The target is a bacterial ABC-type quaternary amine transporter, or possibly one domain of it. Its binding site combines nonpolar residues, including F84, F86, W92 and F103, with charged ones such as R46, D88 and R106.

Target sequence: MKITLKHITKSYGDNPVLTDISLVFESGRFTTLLGPSGCGKTTLLRIIAGLETPDEGEIYFDDTCIFSSSSRLCTPPEKRGLGFVFQDFALWPHMTVFENTAFGLRARGRTKGLEEQVMQALSDVRLTGFEDRYPHQLSGGQQQRVAFARAIAIHPSCILFDEPFSALDAGLREEMRSEVRSLVSQKNITSIFVTHDQLEAMEISDSIIVLDNGRILQQGRPEDIYCSPSRKEVAGFVGHANWLDDSSMVRPENIRIDELHTPGPDYVYMKLPVTSVQFLGEHYEVQVMNGRFPWRIPARQKYTPGTEISLSINRNHIIHF

The starting design is a 63-residue minibinder that meets this site through helices 1 and 3.

Starting sequence: MKKKKILKEFYESIKFYFGDDEILESLEKIVEKALKNEVDDDEIEEAIEKFYQILEEFFKKQQ

Modelled complex:
Amino acid sequence: MKITLKHITKSYGDNPVLTDISLVFESGRFTTLLGPSGCGKTTLLRIIAGLETPDEGEIYFDDTCIFSSSSRLCTPPEKRGLGFVFQDFALWPHMTVFENTAFGLRARGRTKGLEEQVMQALSDVRLTGFEDRYPHQLSGGQQQRVAFARAIAIHPSCILFDEPFSALDAGLREEMRSEVRSLVSQKNITSIFVTHDQLEAMEISDSIIVLDNGRILQQGRPEDIYCSPSRKEVAGFVGHANWLDDSSMVRPENIRIDELHTPGPDYVYMKLPVTSVQFLGEHYEVQVMNGRFPWRIPARQKYTPGTEISLSINRNHIIHF
Amino acid sequence: MKKKKILKEFYESIKFYFGDDEILESLEKIVEKALKNEVDDDEIEEAIEKFYQILEEFFKKQQ
Repeated sequence: MKITLKHITKSYGDNPVLTDISLVFESGRFTTLLGPSGCGKTTLLRIIAGLETPDEGEIYFDDTCIFSSSSRLCTPPEKRGLGFVFQDFALWPHMTVFENTAFGLRARGRTKGLEEQVMQALSDVRLTGFEDRYPHQLSGGQQQRVAFARAIAIHPSCILFDEPFSALDAGLREEMRSEVRSLVSQKNITSIFVTHDQLEAMEISDSIIVLDNGRILQQGRPEDIYCSPSRKEVAGFVGHANWLDDSSMVRPENIRIDELHTPGPDYVYMKLPVTSVQFLGEHYEVQVMNGRFPWRIPARQKYTPGTEISLSINRNHIIHF
Repeated sequence: MKKKKILKEFYESIKFYFGDDEILESLEKIVEKALKNEVDDDEIEEAIEKFYQILEEFFKKQQ
């Protein structure tokens, strides 16, 4: 299902939250809304869900208008055919896995063949045999699988995810991201994912939309957002930016630590003292100060703080704003 | 604080699945008081239990 937003605007009193948002969420794609707290990403997700009403604009699901301020059309949430995964799963502790998974079907009066529909959803998330258990008898990963089963049980064309991995242990997050991504792709489900974690956004997304102060700063593939940030704010928010000055930067991986230099006009050369070094497993991270700007530089070897190191940067890797 | 967040998400879950249904009217006052910190943890637990009772009665009517 393709979702089109046209000129979506929302304020709470005199406080603007979204300003003239026009977006297309392509059918069967995984799109992430990324931005700082208060940027409008959760409000935008809730507007799509029908949990918040925009002040202005239109929303289309494929060719069907589901919201229009000018024609005063607003399709209620239960009739939008969406799935929703809440931040803390929102499992009912007094309901079994079966009853939690059935919740949306029963709420909407879709009880014909209920057992078959629920059991299929549980099979899809690899919870067959768990249907009689309660949430407290489950691991955090199994609880998330129940929340996901509940969302898919209604056969949605689109699932909305509101920071769904934030309650999981770090070890489980990568596994659960991969599994969610695989299943929504297999079912060709349009997915809209809200997070403040740029690493999650980079790993899981077909497309990223960077929001700040209720405005779209940039939209593109993860690679495009990282390698070709359109604005300083995006460059500093996604990945790490080593600033050469107030308007130019280079990514950490494009700085070389060389003891021997071949002279060349296409390179910037500098010598800076090491301020600290951290072991990260697959490499070291060396820190230096370029004037007022702290830099992070990956290294294959350990450097002693206070040691002066030679750095080179190809000029074509410098990003200018 | 954790129970208050759970109660809020349950309310939004009900709103998402039921819309502006009669079931929401009976729950709104309890949620509002909890969100304003006008109730203690025992009152929040009682509110959650009341949610279950209301939902079970609603689901019985569908049979």

Every structure and binding outcome here is computed, not measured. Each step changes binder residues in the baseline, the best design so far.

## Step 1: positions 10 and 58

Binder F10 rests on target A90 and W92, while F58 grazes R106 and A107. Is F10V with F58H predicted to bind more strongly, more weakly or about the same?

About the same, so the baseline stays. V10 keeps W92, and H58 makes no lasting contact. Neither phenyl ring seems essential.

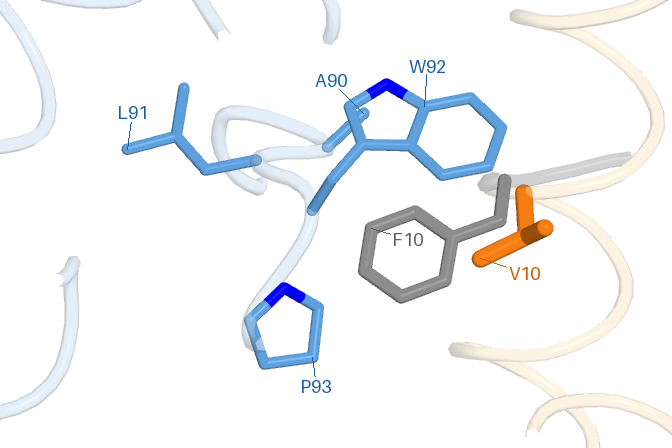
F10V near target A90 and W92, with the old side chain gray, the new one orange and target residues blue. These views use one predicted model apiece and draw its polar contacts as dashes; the text follows the consensus of the predictions, so the two can differ.

## Step 2: positions 15 and 16

Binder K15 lies against target L51, and F16 nestles among A49, L82, G83 and F84. Is the K15H, F16Y variant predicted to bind worse than the baseline?

Yes, and it is dropped. The model cannot place it reliably, so its contacts are unknown and the cause could be either change.

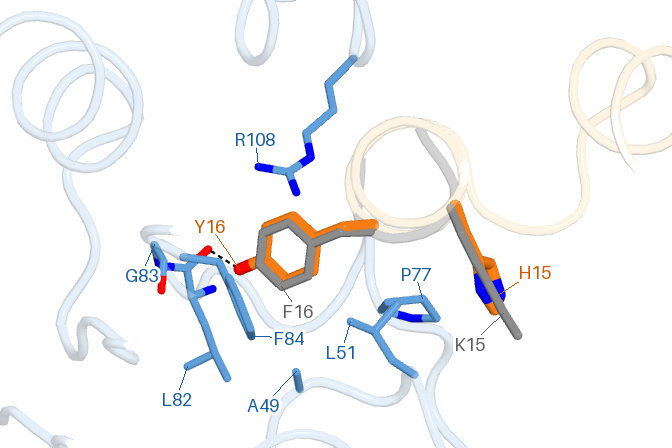
K15H and F16Y near target A49, L51 and F84.

## Step 3: position 62

Binder Q62 leans on target R106 and hydrogen-bonds to its backbone. Does Q62L leave predicted affinity intact?

Yes, and the baseline stands. L62 cannot form that bond and only brushes R106, suggesting that the bond contributes little.

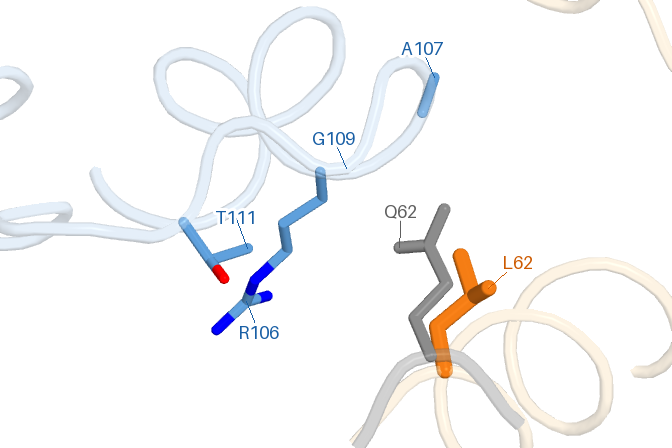
Q62L near target R106 and A107.

## Step 4: positions 15, 59 and 62

Binder K15 touches target L51, F59 covers M95, F103 and R106, and Q62 bonds to R106. Together, are K15G, F59L and Q62R expected to enhance affinity, reduce it or be neutral?

They reduce predicted affinity and are discarded. No dependable binding arrangement emerges. Glycine might loosen helix 1, or R62 might repel target R106, but neither is tested alone.

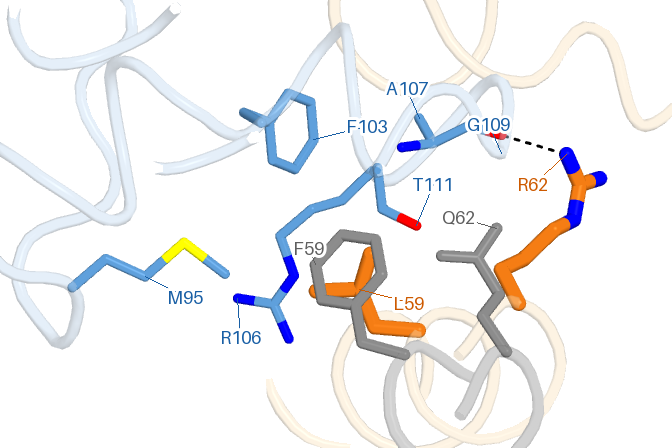
F59L and Q62R near target M95, F103 and R106.

## Step 5: positions 16, 49 and 59

Binder F16 occupies the pocket by target F84, E49 has no regular partner, and F59 covers M95, F103 and R106. Is combining F16L, E49Q and F59V deleterious to modelled binding?

No, it is neutral, and the baseline remains. L16 meets target F84 and F86, and its backbone hydrogen-bonds to R108. Q49 skims H94, and V59 skims M95 and R106. Binder E9 and E12 gain contact with F86, perhaps offsetting the smaller side chains.

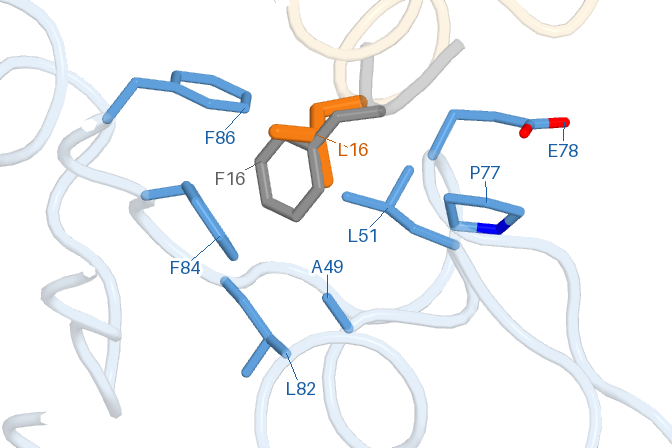
F16L near target L51, F84 and F86.

## Step 6: positions 13 and 18

Binder S13 touches target F86, and F18 lies on F103 and A107. Would you expect S13I with F18E to damage the interface?

Yes, predicted binding suffers, and the pair is dropped. The binder's placement is uncertain. A charge against nonpolar F103 could be costly, though I13 might also fit poorly.

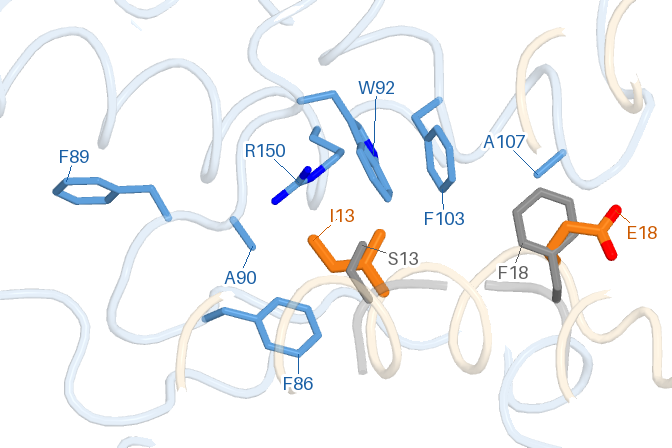
S13I and F18E near target F86, F103 and A107.

## Step 7: position 16

Binder F16 sits among target A49, L82, G83 and F84. Does F16Y alone give stronger, weaker or unchanged predicted binding?

Weaker, so F16 stays. No trustworthy complex results, but the pocket plausibly lacks room or a partner for the added hydroxyl. This change could account for step 2.

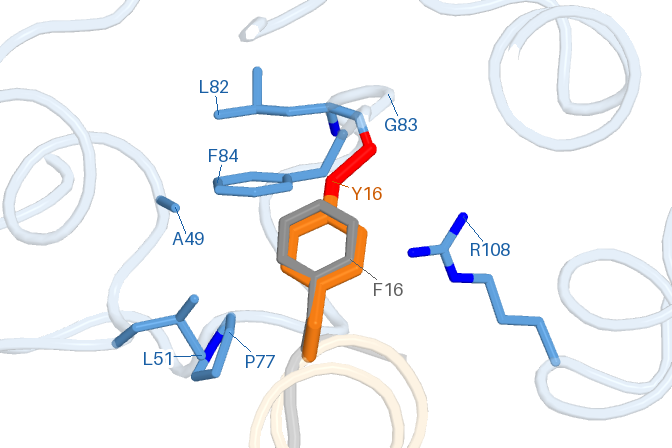
F16Y near target A49, L82, G83 and F84.

## Step 8: positions 9 and 51

Binder E9 hydrogen-bonds to the backbone of target D88, close to its negative side chain, while F51 grazes W92. Is the E9I, F51M variant a worse binder in the model?

No, it is better and becomes the baseline. I9 rests against target D88 and A90, M51 has no persistent contact, and binder F16 gains F86. Relief of charge repulsion is a plausible reason, although the changes are not separated.

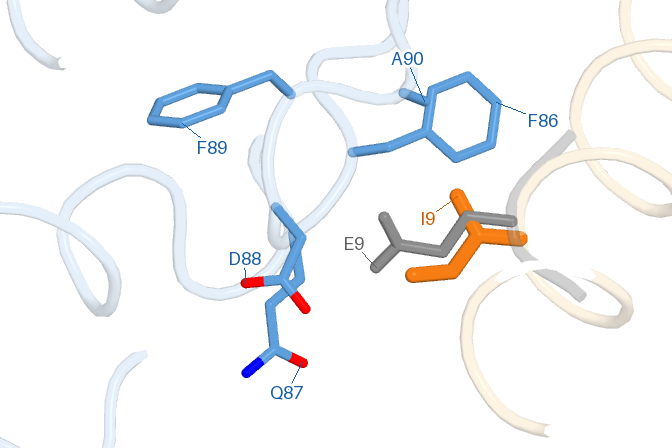
E9I near target F86, D88 and A90.

## Step 9: positions 16, 18 and 59

Binder F16 fills the pocket by target F84 and F86, F18 touches F103 and A107, and F59 covers M95, F103 and R106. Does predicted affinity survive F16Y, F18L and F59G?

No, it falls sharply, and the baseline is kept. The model finds no convincing fit. F16Y is already unfavorable alone, and removing both rings from target F103 may compound the loss.

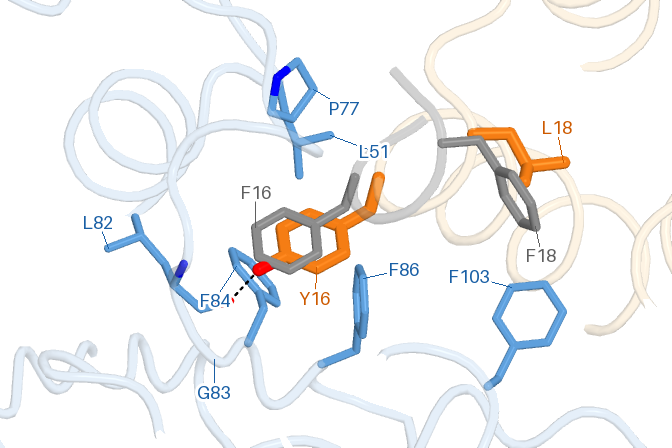
F16Y and F18L near target F84, F86 and F103.

## Step 10: positions 17 and 59

Binder Y17 contacts target F103, G104 and R150, while F59 contacts M95, F103 and R106. Would you class Y17D with F59D as enhancing, reducing or neutral for predicted affinity?

Reducing, so both are discarded. D17 still touches target F103 and forms a salt bridge with R108. D59 forms one with R106, while binder Q62 loses its hydrogen bond. These charge pairs apparently cannot replace the lost nonpolar surface.

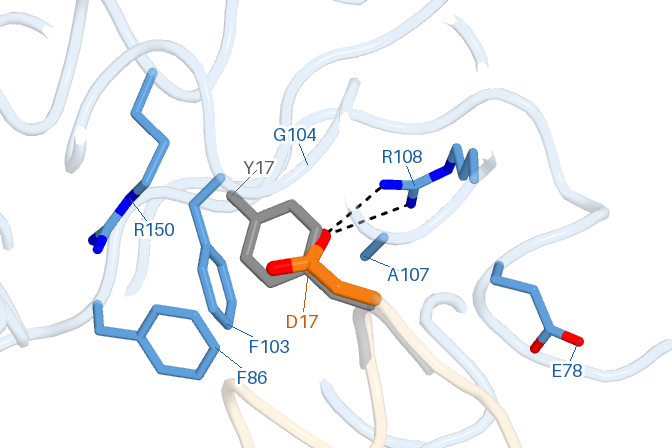
Y17D near target F103, R108 and R150.

## Step 11: position 18

Binder F18 lies against target F103 and A107. Is F18Y deleterious to predicted binding?

Yes, and F18 stays. Y18 keeps the same partners, while binder I9 and M51 gain F86 and W92 respectively, so the contacts do not explain the loss. The hydroxyl may be unwelcome on this nonpolar patch.

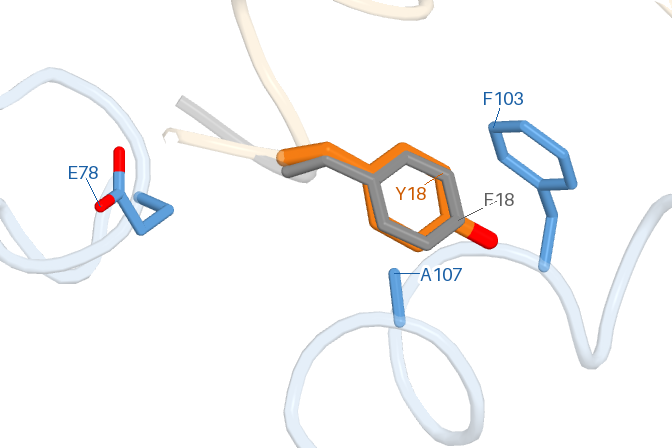
F18Y near target E78, F103 and A107.

## Step 12: position 13

Binder S13 touches target F86. Can you tell whether S13V harms the modelled interface?

It benefits predicted binding and joins the baseline. V13 reaches target F86, W92 and F103, and binder M51 gains W92. A compact nonpolar side chain probably suits this aromatic hollow better than serine does. Larger isoleucine appears only alongside F18E, so the size limit is unknown.

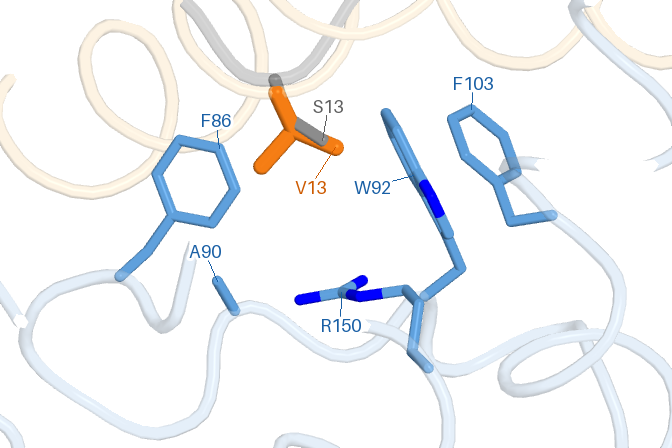
S13V near target F86, W92 and F103.

## Step 13: position 16

Binder F16 now contacts target A49, L51, L82, G83, F84 and F86. Should F16T strengthen binding, weaken it or change nothing?

It weakens predicted binding and is dropped. T16 holds only a backbone hydrogen bond to target R108. Neighboring contacts shift, and binder K5 loses its salt bridge with D88. Threonine is probably too small and polar for a pocket that tolerates leucine in step 5.

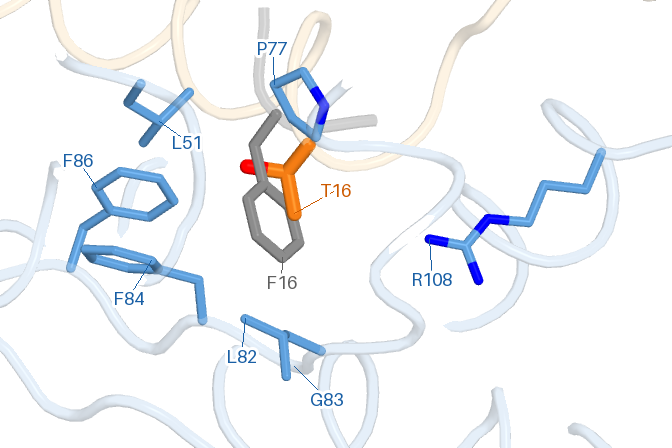
F16T near target L51, F84 and R108.

## Step 14: position 19

Binder G19, in a loop, brushes target P77 and E78. Is the G19A variant expected to bind worse?

No, it is equivalent, and G19 remains. A19 settles against target E78, while binder K15 loses a hydrogen bond to the L51 backbone. The gain and loss may cancel.

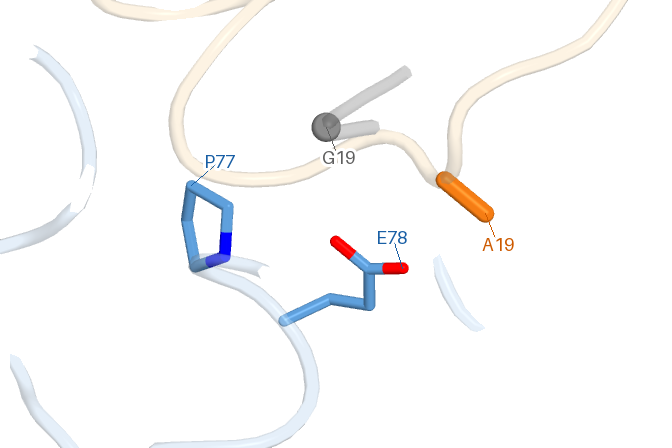
G19A near target P77 and E78.

## Step 15: positions 10, 12 and 52

Binder F10 spans target A90 through P93, E12 forms a salt bridge with R46, and Y52 lies along W92, P93 and H94. Do F10L, E12L and Y52H leave predicted affinity unchanged?

No, it increases, and all three enter the baseline. L10 keeps target A90 and W92, L12 meets F86, and H52 touches H94 and M95. Binder I48 gains P93, though E56 now sits near like-charged E99. Extra nonpolar cover on F86 may outweigh the salt bridge, but no single change can be credited.

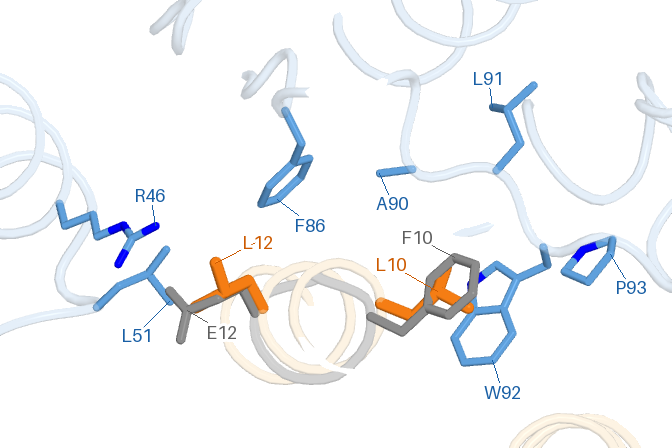
F10L and E12L near target R46, F86 and W92.

## Step 16: positions 9, 49 and 63

Binder I9 touches target D88 and A90, E49 now touches H94, and Q63 has no stable partner. Do I9Y, E49K and Q63N raise, lower or maintain computed affinity?

They maintain it, so the baseline stands. Y9 contacts target D88 and hydrogen-bonds to Q87, K49 grazes H94, and N63 stays free. Like isoleucine, tyrosine avoids placing a negative charge beside D88.

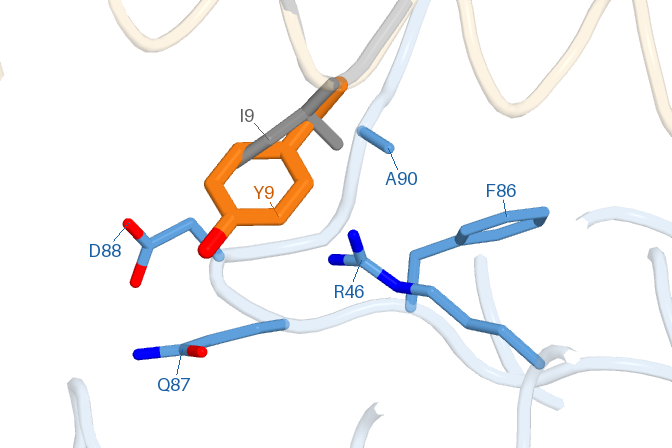
I9Y near target Q87, D88 and A90.

## Step 17: positions 48, 56 and 59

Binder I48 rests on target P93, E56 sits near like-charged E99, and F59 touches F103 and R106. Are I48L, E56Y and F59L together predicted to be deleterious?

Yes, strongly, and they are discarded. L48 and Y56 make no lasting target contact, L59 keeps F103 and R106, and binder Q62 loses its hydrogen bond. Helix 3 may sit less snugly, but these contacts hardly explain so large a drop.

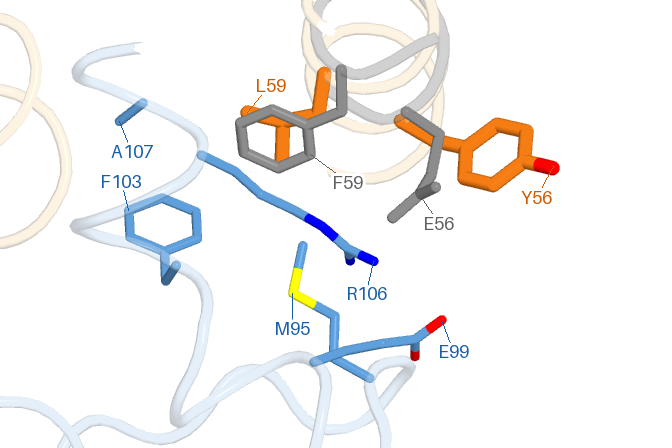
E56Y and F59L near target E99, F103 and R106.

## What the predictions favor

The best design comes from step 15 and carries E9I, F10L, E12L, S13V, F51M and Y52H. Its interface is modelled with confidence, and its predicted binding is far better than the starting design's.

Final sequence: MKKKKILKILYLVIKFYFGDDEILESLEKIVEKALKNEVDDDEIEEAIEKMHQILEEFFKKQQ

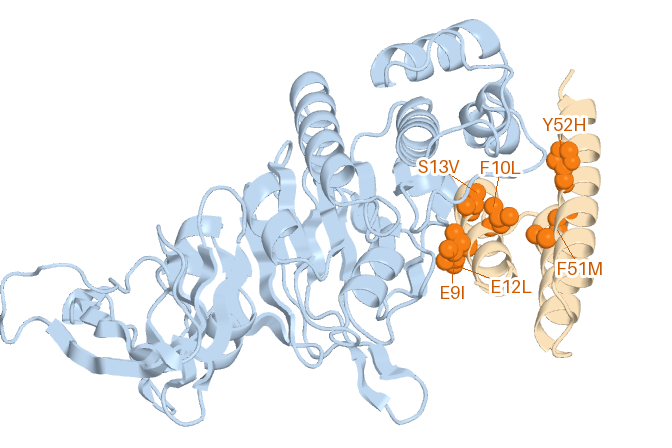
The final complex, with the target pale blue, the binder pale orange and side chains that differ from the start as orange spheres.

The predictions favor a largely nonpolar face on helix 1. Binder position 16 needs a sizable hydrophobic side chain for the pocket by target F84, with phenylalanine retained and leucine tolerated in combination. Position 13 favors valine near F86 and F103, and position 18 favors phenylalanine against F103 and A107. Y17 is worth keeping beside them. Position 9 appears to prefer an uncharged residue near D88, while leucines suit positions 10 and 12.

On helix 3, binder I48, M51, H52, L55 and F59 cover target W92 through M95, F103 and R106, although their individual importance is unresolved. The hydrogen bond from binder Q62 seems dispensable.

The predictions argue against tyrosine at 16 or 18, threonine at 16, and trading the aromatic rings at 17 and 59 together for salt bridges.